# Side-chain swaps in a nanobody directed at a RidA family protein

The target was a RidA family protein from Pseudomonadota: MSTAATAQGTLLFVAGQVPMRAGKPNGEDITTQTHAVIDMIRNILVRHGCSLSDIVKTTIWLTDARDYPAFNSAYAAHFCTDAPARSTVISQLIAPVKIEMEAIAVLPNSP

The starting nanobody, numbered sequentially along its chain, was: QVQLVESGGGLVQAGGSLRLSCTASGRFSGFDYTAWFRQAPGKEREFLATVSESGGSTYYMDSVKGRFTISRDKGKNTVYLQMDSLKPEDTAVYYCTAPDRRDPSVVYWGQGTQVTVSS

A model of the two together, with the target as the first chain:
Amino acid sequence: MSTAATAQGTLLFVAGQVPMRAGKPNGEDITTQTHAVIDMIRNILVRHGCSLSDIVKTTIWLTDARDYPAFNSAYAAHFCTDAPARSTVISQLIAPVKIEMEAIAVLPNSP
Amino acid sequence: QVQLVESGGGLVQAGGSLRLSCTASGRFSGFDYTAWFRQAPGKEREFLATVSESGGSTYYMDSVKGRFTISRDKGKNTVYLQMDSLKPEDTAVYYCTAPDRRDPSVVYWGQGTQVTVSS
């Protein structure tokens, strides 16, 4: 987890994603829901010519502080190097899930 | 000190199958989840699937759902990735990973096993 990140270029703001599928939570616990929500963000990034490595900032809302260690382990597997700046906070969520996540990415420069 | 070791990689024709294994050794308190990732040449490492210690909770990336199955052998500290209907785009180095149960900030990775799918 980086203390700061710098970037230059066109910003892509990924709206908050919740791990829902067909009207139900996608994943039984925080670990599976974390993978699901990151997969949703990755799919959005691909449609815009980006990948997870182009993310410079993430914001995560968890409903239960006890979930933080398992959340953090699942998250870290996706962001091994040059991790984005991150905010993680506790909040109630509108959807009946354990996590919501949003991201800011910088589009790759095309020469 | 824990080591994860992948095995079962190799060369396979498109449409074929492989079964990868990830075996844990050393002193450890167990893993709540074990996951498979892969990295194709020139691509970033990507998540594929994860399985809980009990084997009852799984999650799959959409691109492999229905073709890959993650499972575990409770008695051998081994997690498997059964890969069916393989495609040339599945060519990659496959890694297993798991965080330590007691200290999830400690994450173990294997050295990887090569899977090559020829057309």

All structures and binding outcomes described here came from computation, not from measurement.

## Contacts from CDR2 and CDR1

The first design changed the binder's tyrosine 59 to isoleucine. Tyr59, in CDR2, had lain against the target's helical residues Thr32, His35 and Ala36 and hydrogen-bonded to Asp39. The design ranked far lower than the starting nanobody, which remained the baseline. No reliable binding arrangement emerged, perhaps because isoleucine offers neither a flat ring nor a hydrogen-bonding tip.

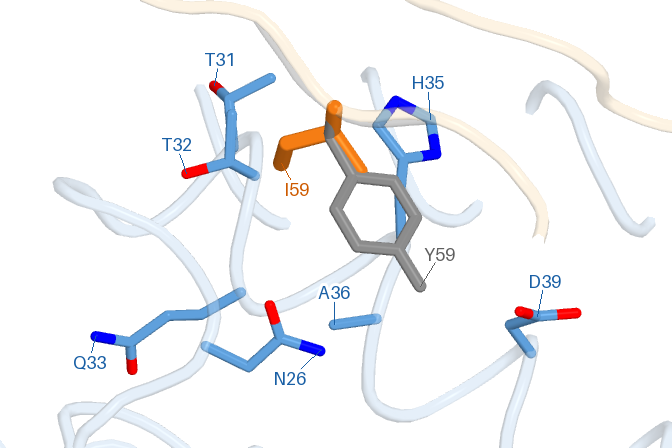
Tyrosine 59 (gray) to isoleucine (orange), overlaid on the earlier pose, with target residues including Thr32, His35, Ala36 and Asp39 in blue. Only one of the repeated predictions is pictured each time, with dashes for its possible hydrogen bonds; the text counts only contacts that most of the models share.

A swap of glycine 30 to serine altered a CDR1 position that had no persistent contact with the target. The predicted effect was essentially neutral, and the baseline was retained. Ser30 likewise stayed out of the interface, and a new contact between the framework's Glu44 and the target's Ser51 brought no evident benefit.

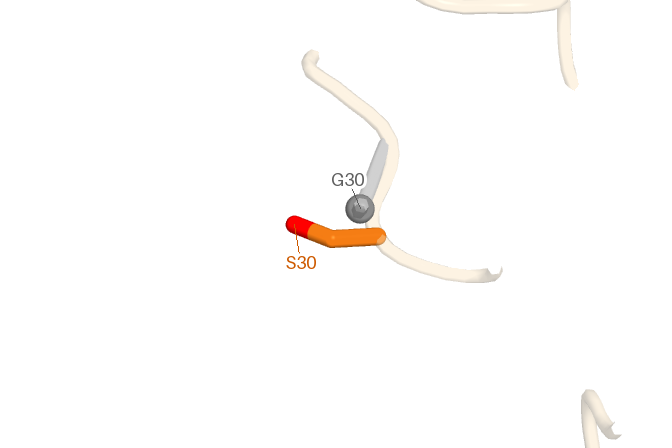
Glycine 30 to serine, with no target residue near enough to be drawn.

Changing tyrosine 59 to histidine placed a smaller, polar ring at the position that touched the target's Thr32, His35, Ala36 and Asp39. The modelled interaction became weaker, and tyrosine was kept. His59 hydrogen-bonded to Asn26 and Asp39 and still met Ala36, but no longer rested on Thr32 or His35. Elsewhere, the binder's Tyr33 lost its bond to Asp29 and its contact with Thr32, while the binder's Asp62 lost a salt bridge to Arg21. Together with the isoleucine result, this suggested that position 59 needed both broad helix coverage and a polar tip.

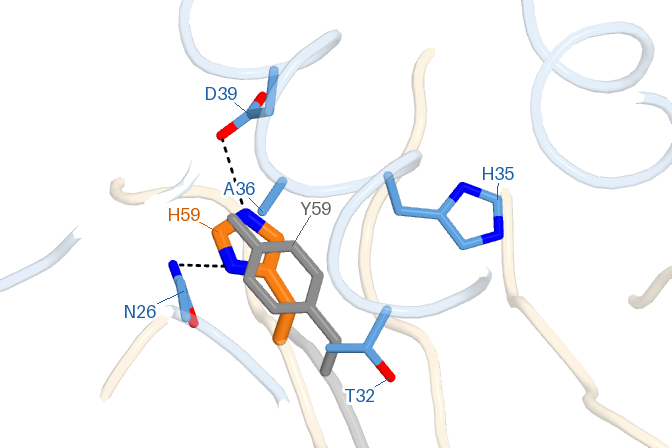
Tyrosine 59 to histidine, beside the target's Asn26, Thr32, His35, Ala36 and Asp39.

In CDR1, the swap of tyrosine 33 to phenylalanine removed a single hydroxyl. Tyr33 had hydrogen-bonded to the target's Asp29 and pressed against Asp29, Thr31 and Thr32. The predicted effect was strongly negative, so the swap was dropped. The complex could not be modelled with confidence, possibly because a bulky ring remained beside a charged group with no hydrogen bond to compensate.

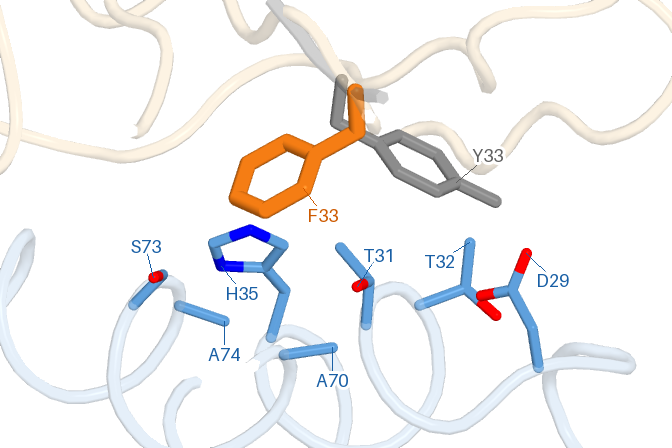
Tyrosine 33 to phenylalanine, near the target's Asp29, Thr31 and Thr32.

## The surfaces around Ser73 and Glu28–Thr32

The next design changed proline 99 to leucine in CDR3, where the proline had rested on the target's Ser73. It ranked far below the baseline and was set aside. No dependable pose was found. Proline is compact and restricts the backbone, so leucine may have loosened the loop or crowded the target's helix.

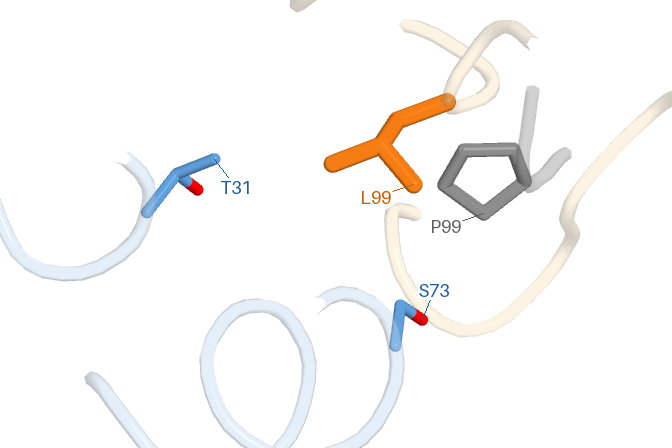
Proline 99 to leucine, with the target's Thr31 and Ser73.

Serine 57 to threonine added a methyl group to a CDR2 residue that had only grazed the target's Glu28, Asp29 and Thr32. The design ranked lower, leaving the baseline unchanged, and its placement on the target was uncertain. Since threonine retains a hydroxyl, the added branch was the likelier difficulty.

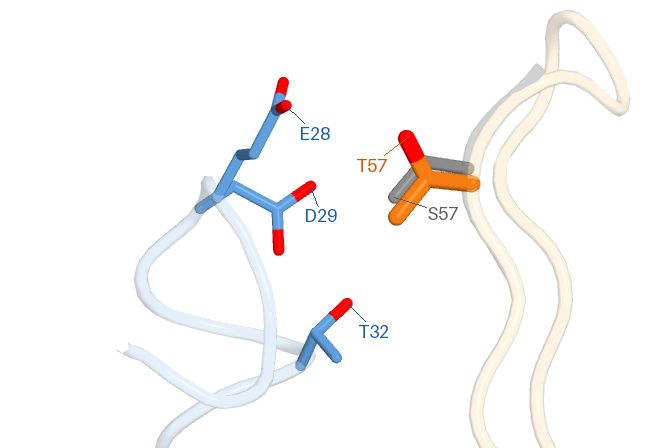
Serine 57 to threonine, facing the target's Glu28, Asp29 and Thr32.

The same light contact was altered by changing serine 57 to isoleucine. Here the predicted effect was severely negative, and serine stayed. The model again settled on no trustworthy arrangement. A larger, wholly nonpolar branch was plausibly a poor match for the target's acidic loop.

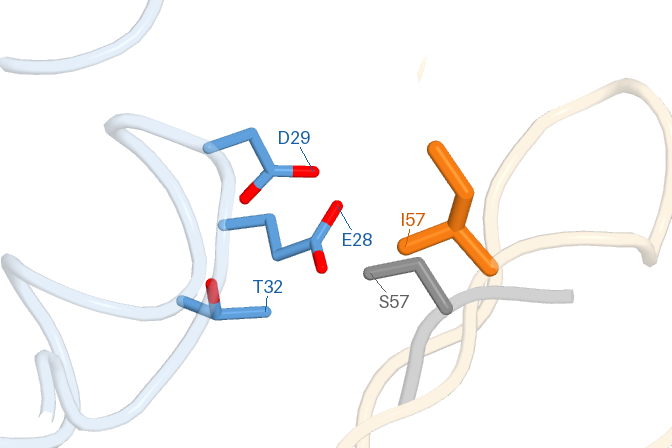
Serine 57 to isoleucine, with the target's Glu28, Asp29 and Thr32.

With serine 57 to histidine, a polar ring replaced the small side chain at the edge of Glu28, Asp29 and Thr32. This design fell far below the baseline and was discarded, also without a credible pose. All three replacements were larger than serine but differed in polarity, which pointed to limited space, although serine's faint contacts did not establish this.

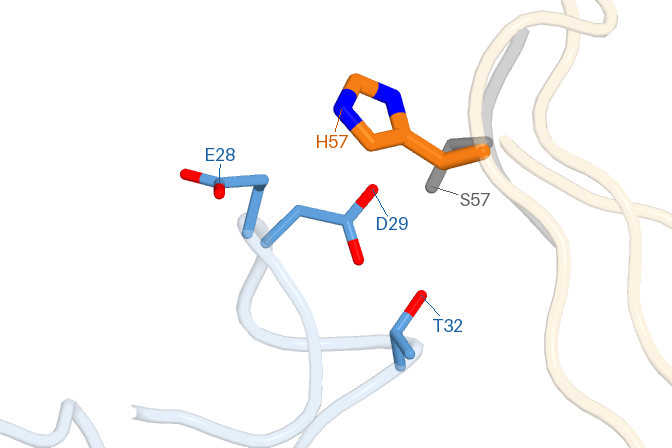
Serine 57 to histidine, next to the target's Glu28, Asp29 and Thr32.

One design combined tyrosine 33 to lysine with proline 99 to histidine. The tyrosine had engaged the target's Asp29, Thr31 and Thr32, and the proline had touched Ser73. The pair ranked much lower, and neither swap was kept. Lysine might in principle have paired with Asp29, but no reliable complex emerged, and the loss could not be assigned to either change alone.

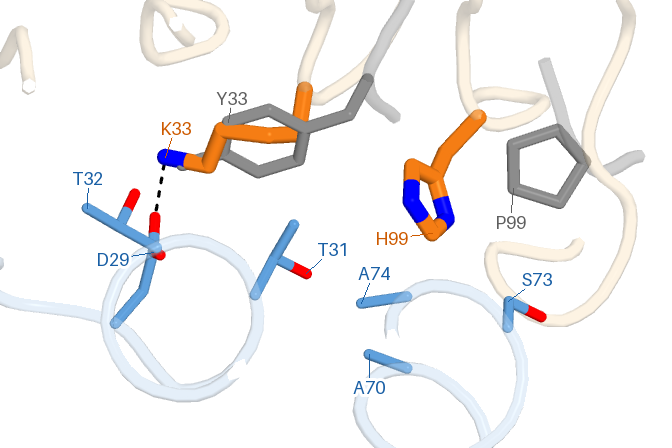
Tyrosine 33 to lysine and proline 99 to histidine, with target residues including Asp29, Thr31, Thr32 and Ser73.

Changing tyrosine 33 to glycine removed the whole side chain that had bonded to Asp29 and leaned on Thr31 and Thr32. The modelled interaction grew stronger, and this design became the baseline. Gly33 only brushed Thr31, but CDR2 made new contacts: Thr50 met the target's Thr32, and Ser57 lay against Glu28 and hydrogen-bonded to its backbone. Removing the ring probably let CDR2 settle closer. This also fitted the phenylalanine result, if bulk at position 33 carried a cost that tyrosine's hydrogen bond had partly repaid.

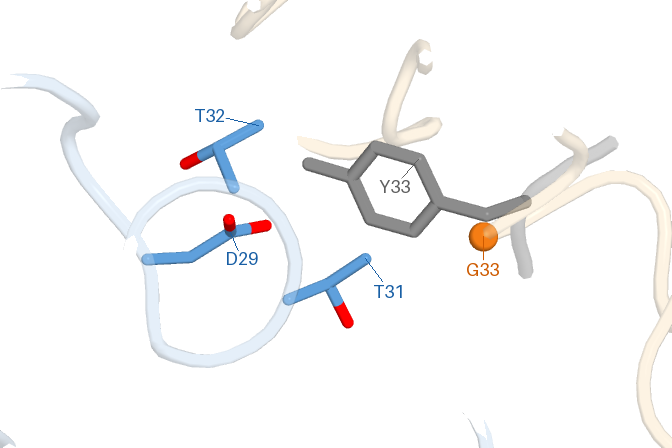
Tyrosine 33 to glycine, beside the target's Asp29, Thr31 and Thr32.

## The CDR2 and CDR3 contact patches

On the Gly33 baseline, threonine 50 to valine exchanged a hydroxyl for a methyl in a CDR2 residue touching the target's Thr32 and His35. The design ranked higher and replaced the baseline. Val50 kept the same partners, while the binder's Ser57 gained a close contact with Thr32. Threonine had shown no hydrogen bond to the target, so a nonpolar group of similar shape probably suited this enclosed spot better.

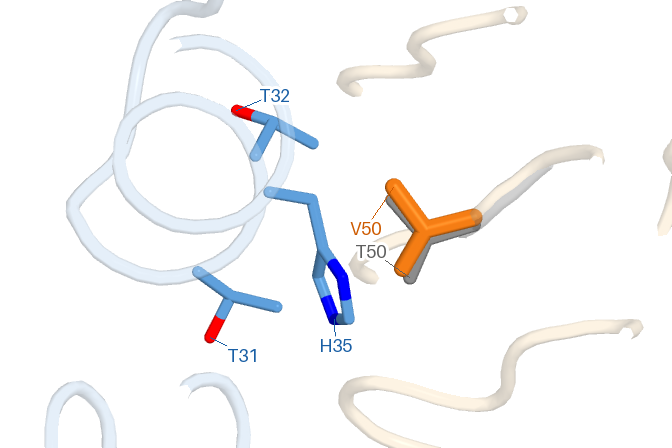
Threonine 50 to valine, with the target's Thr31, Thr32 and His35.

Serine 57 to proline was then tested. By this stage Ser57 hydrogen-bonded to the target's Glu28 backbone and to Thr32, against which it also rested. The predicted effect was negative, and the baseline stood. Pro57 touched Glu28 but made no hydrogen bonds, and the binder's Tyr59 lost contact with His35. The binder's Glu53 gained bonds to Asp29 and Thr31, apparently without making up the loss. Proline is bulkier than serine and lacks both a hydroxyl and a backbone NH, which likely made it a poor substitute.

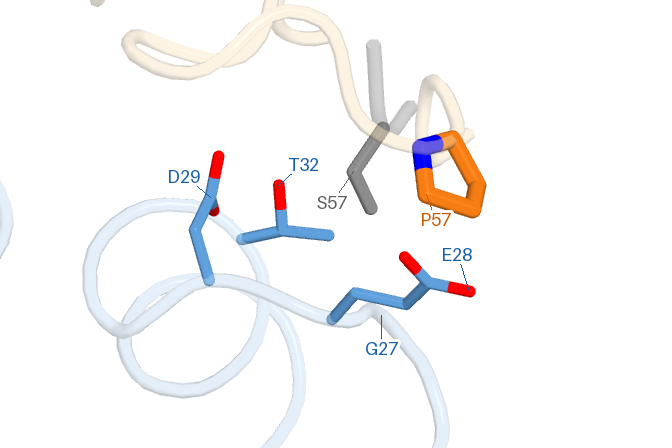
Serine 57 to proline, near the target's Gly27, Glu28, Asp29 and Thr32.

In CDR3, proline 104 to leucine altered a residue that sat against the target's Pro69 and used its backbone to hydrogen-bond to Asn72 and Ser73. The modelled interaction weakened, so proline was retained. Leu104 preserved the Pro69 contact and the bond to Asn72, but lost the bonding to Ser73. The proline ring may have held the backbone in a shape suited to this helix.

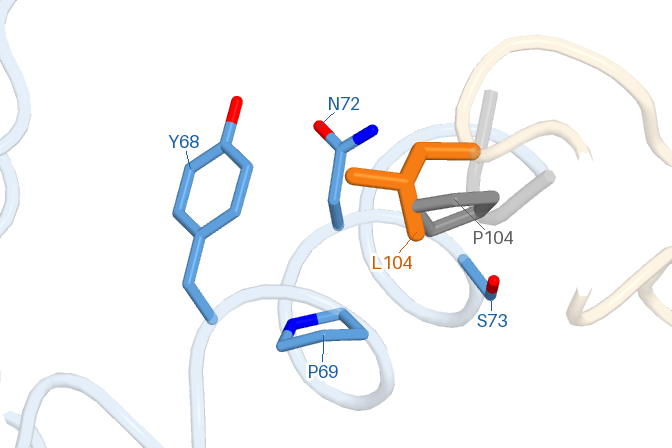
Proline 104 to leucine, with the target's Tyr68, Pro69, Asn72 and Ser73.

Two aromatic swaps came together in serine 52 to tyrosine and proline 104 to tryptophan. Ser52, in CDR2, had hydrogen-bonded to the target's Asp29 and touched Thr31, while Pro104 had engaged Pro69, Asn72 and Ser73. The design ranked far lower and was not pursued. It yielded no convincing pose, and either large ring, or both, could have obstructed a close approach.

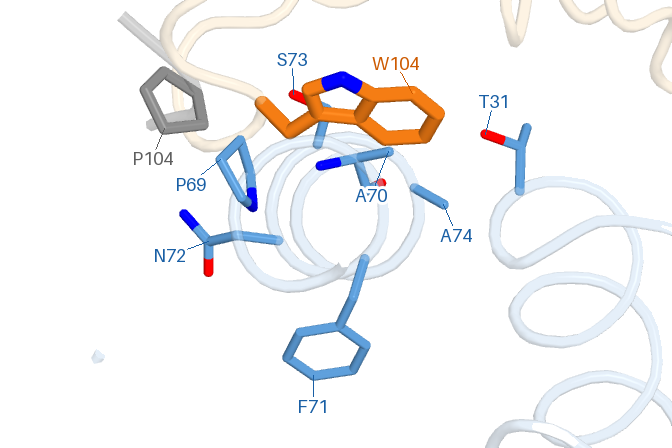
Proline 104 to tryptophan, overlaid on the earlier pose, with target residues including Pro69, Asn72 and Ser73.

Another design paired serine 54 to isoleucine with serine 57 to leucine, both in CDR2. Ser54 had skimmed the target's Asp29, and Ser57 had bonded to Glu28 and Thr32. The modelled interaction became much weaker, and both serines were kept. Ile54 remained marginal, whereas Leu57 lay against Glu28 and Asp29 without hydrogen bonds; the binder's Tyr59 gained a contact with Thr32. Placing hydrocarbon against acidic residues was a plausible cause, consistent with the other swaps at 57, though the two changes were not separated.

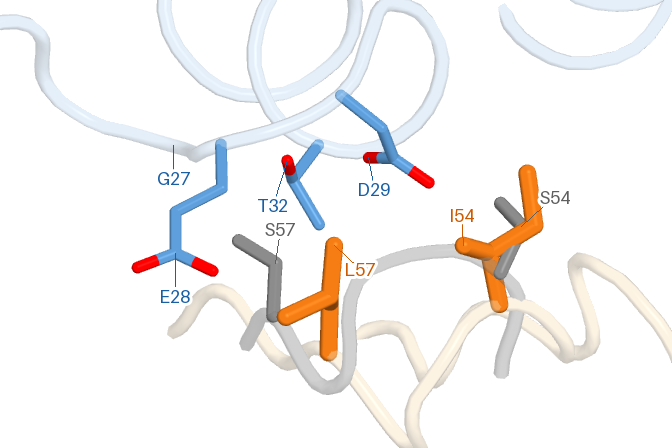
Serine 54 to isoleucine and serine 57 to leucine, by the target's Gly27, Glu28, Asp29 and Thr32.

Glycine 55 to lysine in CDR2 was combined with serine 105 to glycine in CDR3. The Gly55 backbone had hydrogen-bonded to the target's Asp29, and Ser105 had made only glancing contact with Asn72. The predicted effect was positive, and both swaps entered the baseline. Lys55 rested against Glu28 in place of the Asp29 bond, and the Gly105 backbone took over hydrogen bonding to Ser73 from Pro104. Lysine's charge may have complemented the acidic loop, although no salt bridge appeared, and glycine may have let CDR3 adjust to the helix. Neither swap could be credited individually.

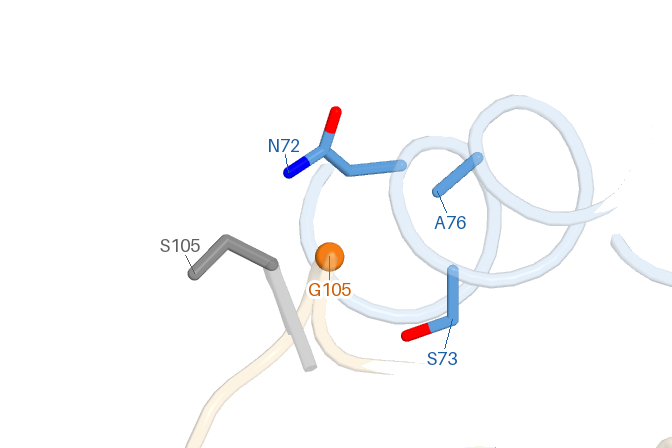
Serine 105 to glycine, with the target's Asn72, Ser73 and Ala76.

## The interface as a whole

That design was the best overall, carrying Gly33, Val50, Lys55 and Gly105. It ranked far higher than the starting nanobody, and its interface was predicted with confidence.

Its sequence was: QVQLVESGGGLVQAGGSLRLSCTASGRFSGFDGTAWFRQAPGKEREFLAVVSESKGSTYYMDSVKGRFTISRDKGKNTVYLQMDSLKPEDTAVYYCTAPDRRDPGVVYWGQGTQVTVSS

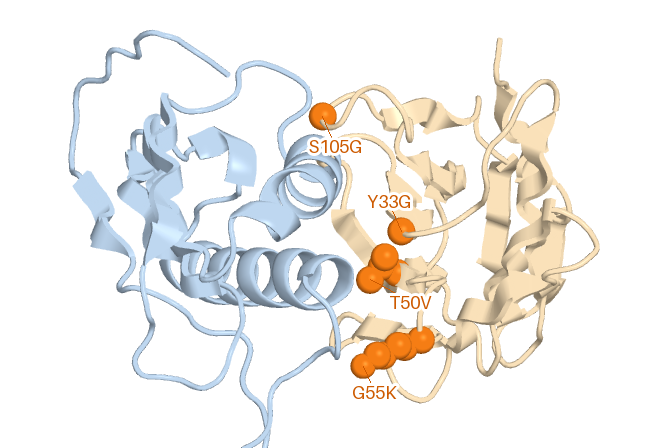
The final complex, with the target pale blue, the binder pale orange and the side chains that differ from the start shown as orange spheres.

Along the target's Glu28–Thr32 stretch, the predictions favored small hydrogen-bonding side chains: Ser52 and Ser54 bonded to Asp29, and Ser57 to the Glu28 backbone and Thr32. Every replacement at 57 ranked lower. On the adjoining helix, they favored compact, nonpolar Val50 against Thr32 and His35, and Tyr59 lying along His35 and Ala36 and bonding to Asp39. Glycine was preferred at 33, apparently leaving room for these contacts.

Around the target's Pro69 and Ser73, the predictions favored Pro99 and Pro104 over the larger residues tried, while Gly105, like Lys55 near Glu28, was supported only as part of a pair. Framework residues completed the modelled interface but were never varied: Phe37, Phe47 and Trp109 covered the target's His35, Ala77, His78 and Cys80, Glu44 bonded to Ser51 and Ser53, and Asp62 paired with Arg21. Overall, the predictions favored a close approach with small residues, and disfavored bulky hydrophobic groups beside the acidic loop, replacement of the CDR3 prolines and loss of the tyrosine at 59.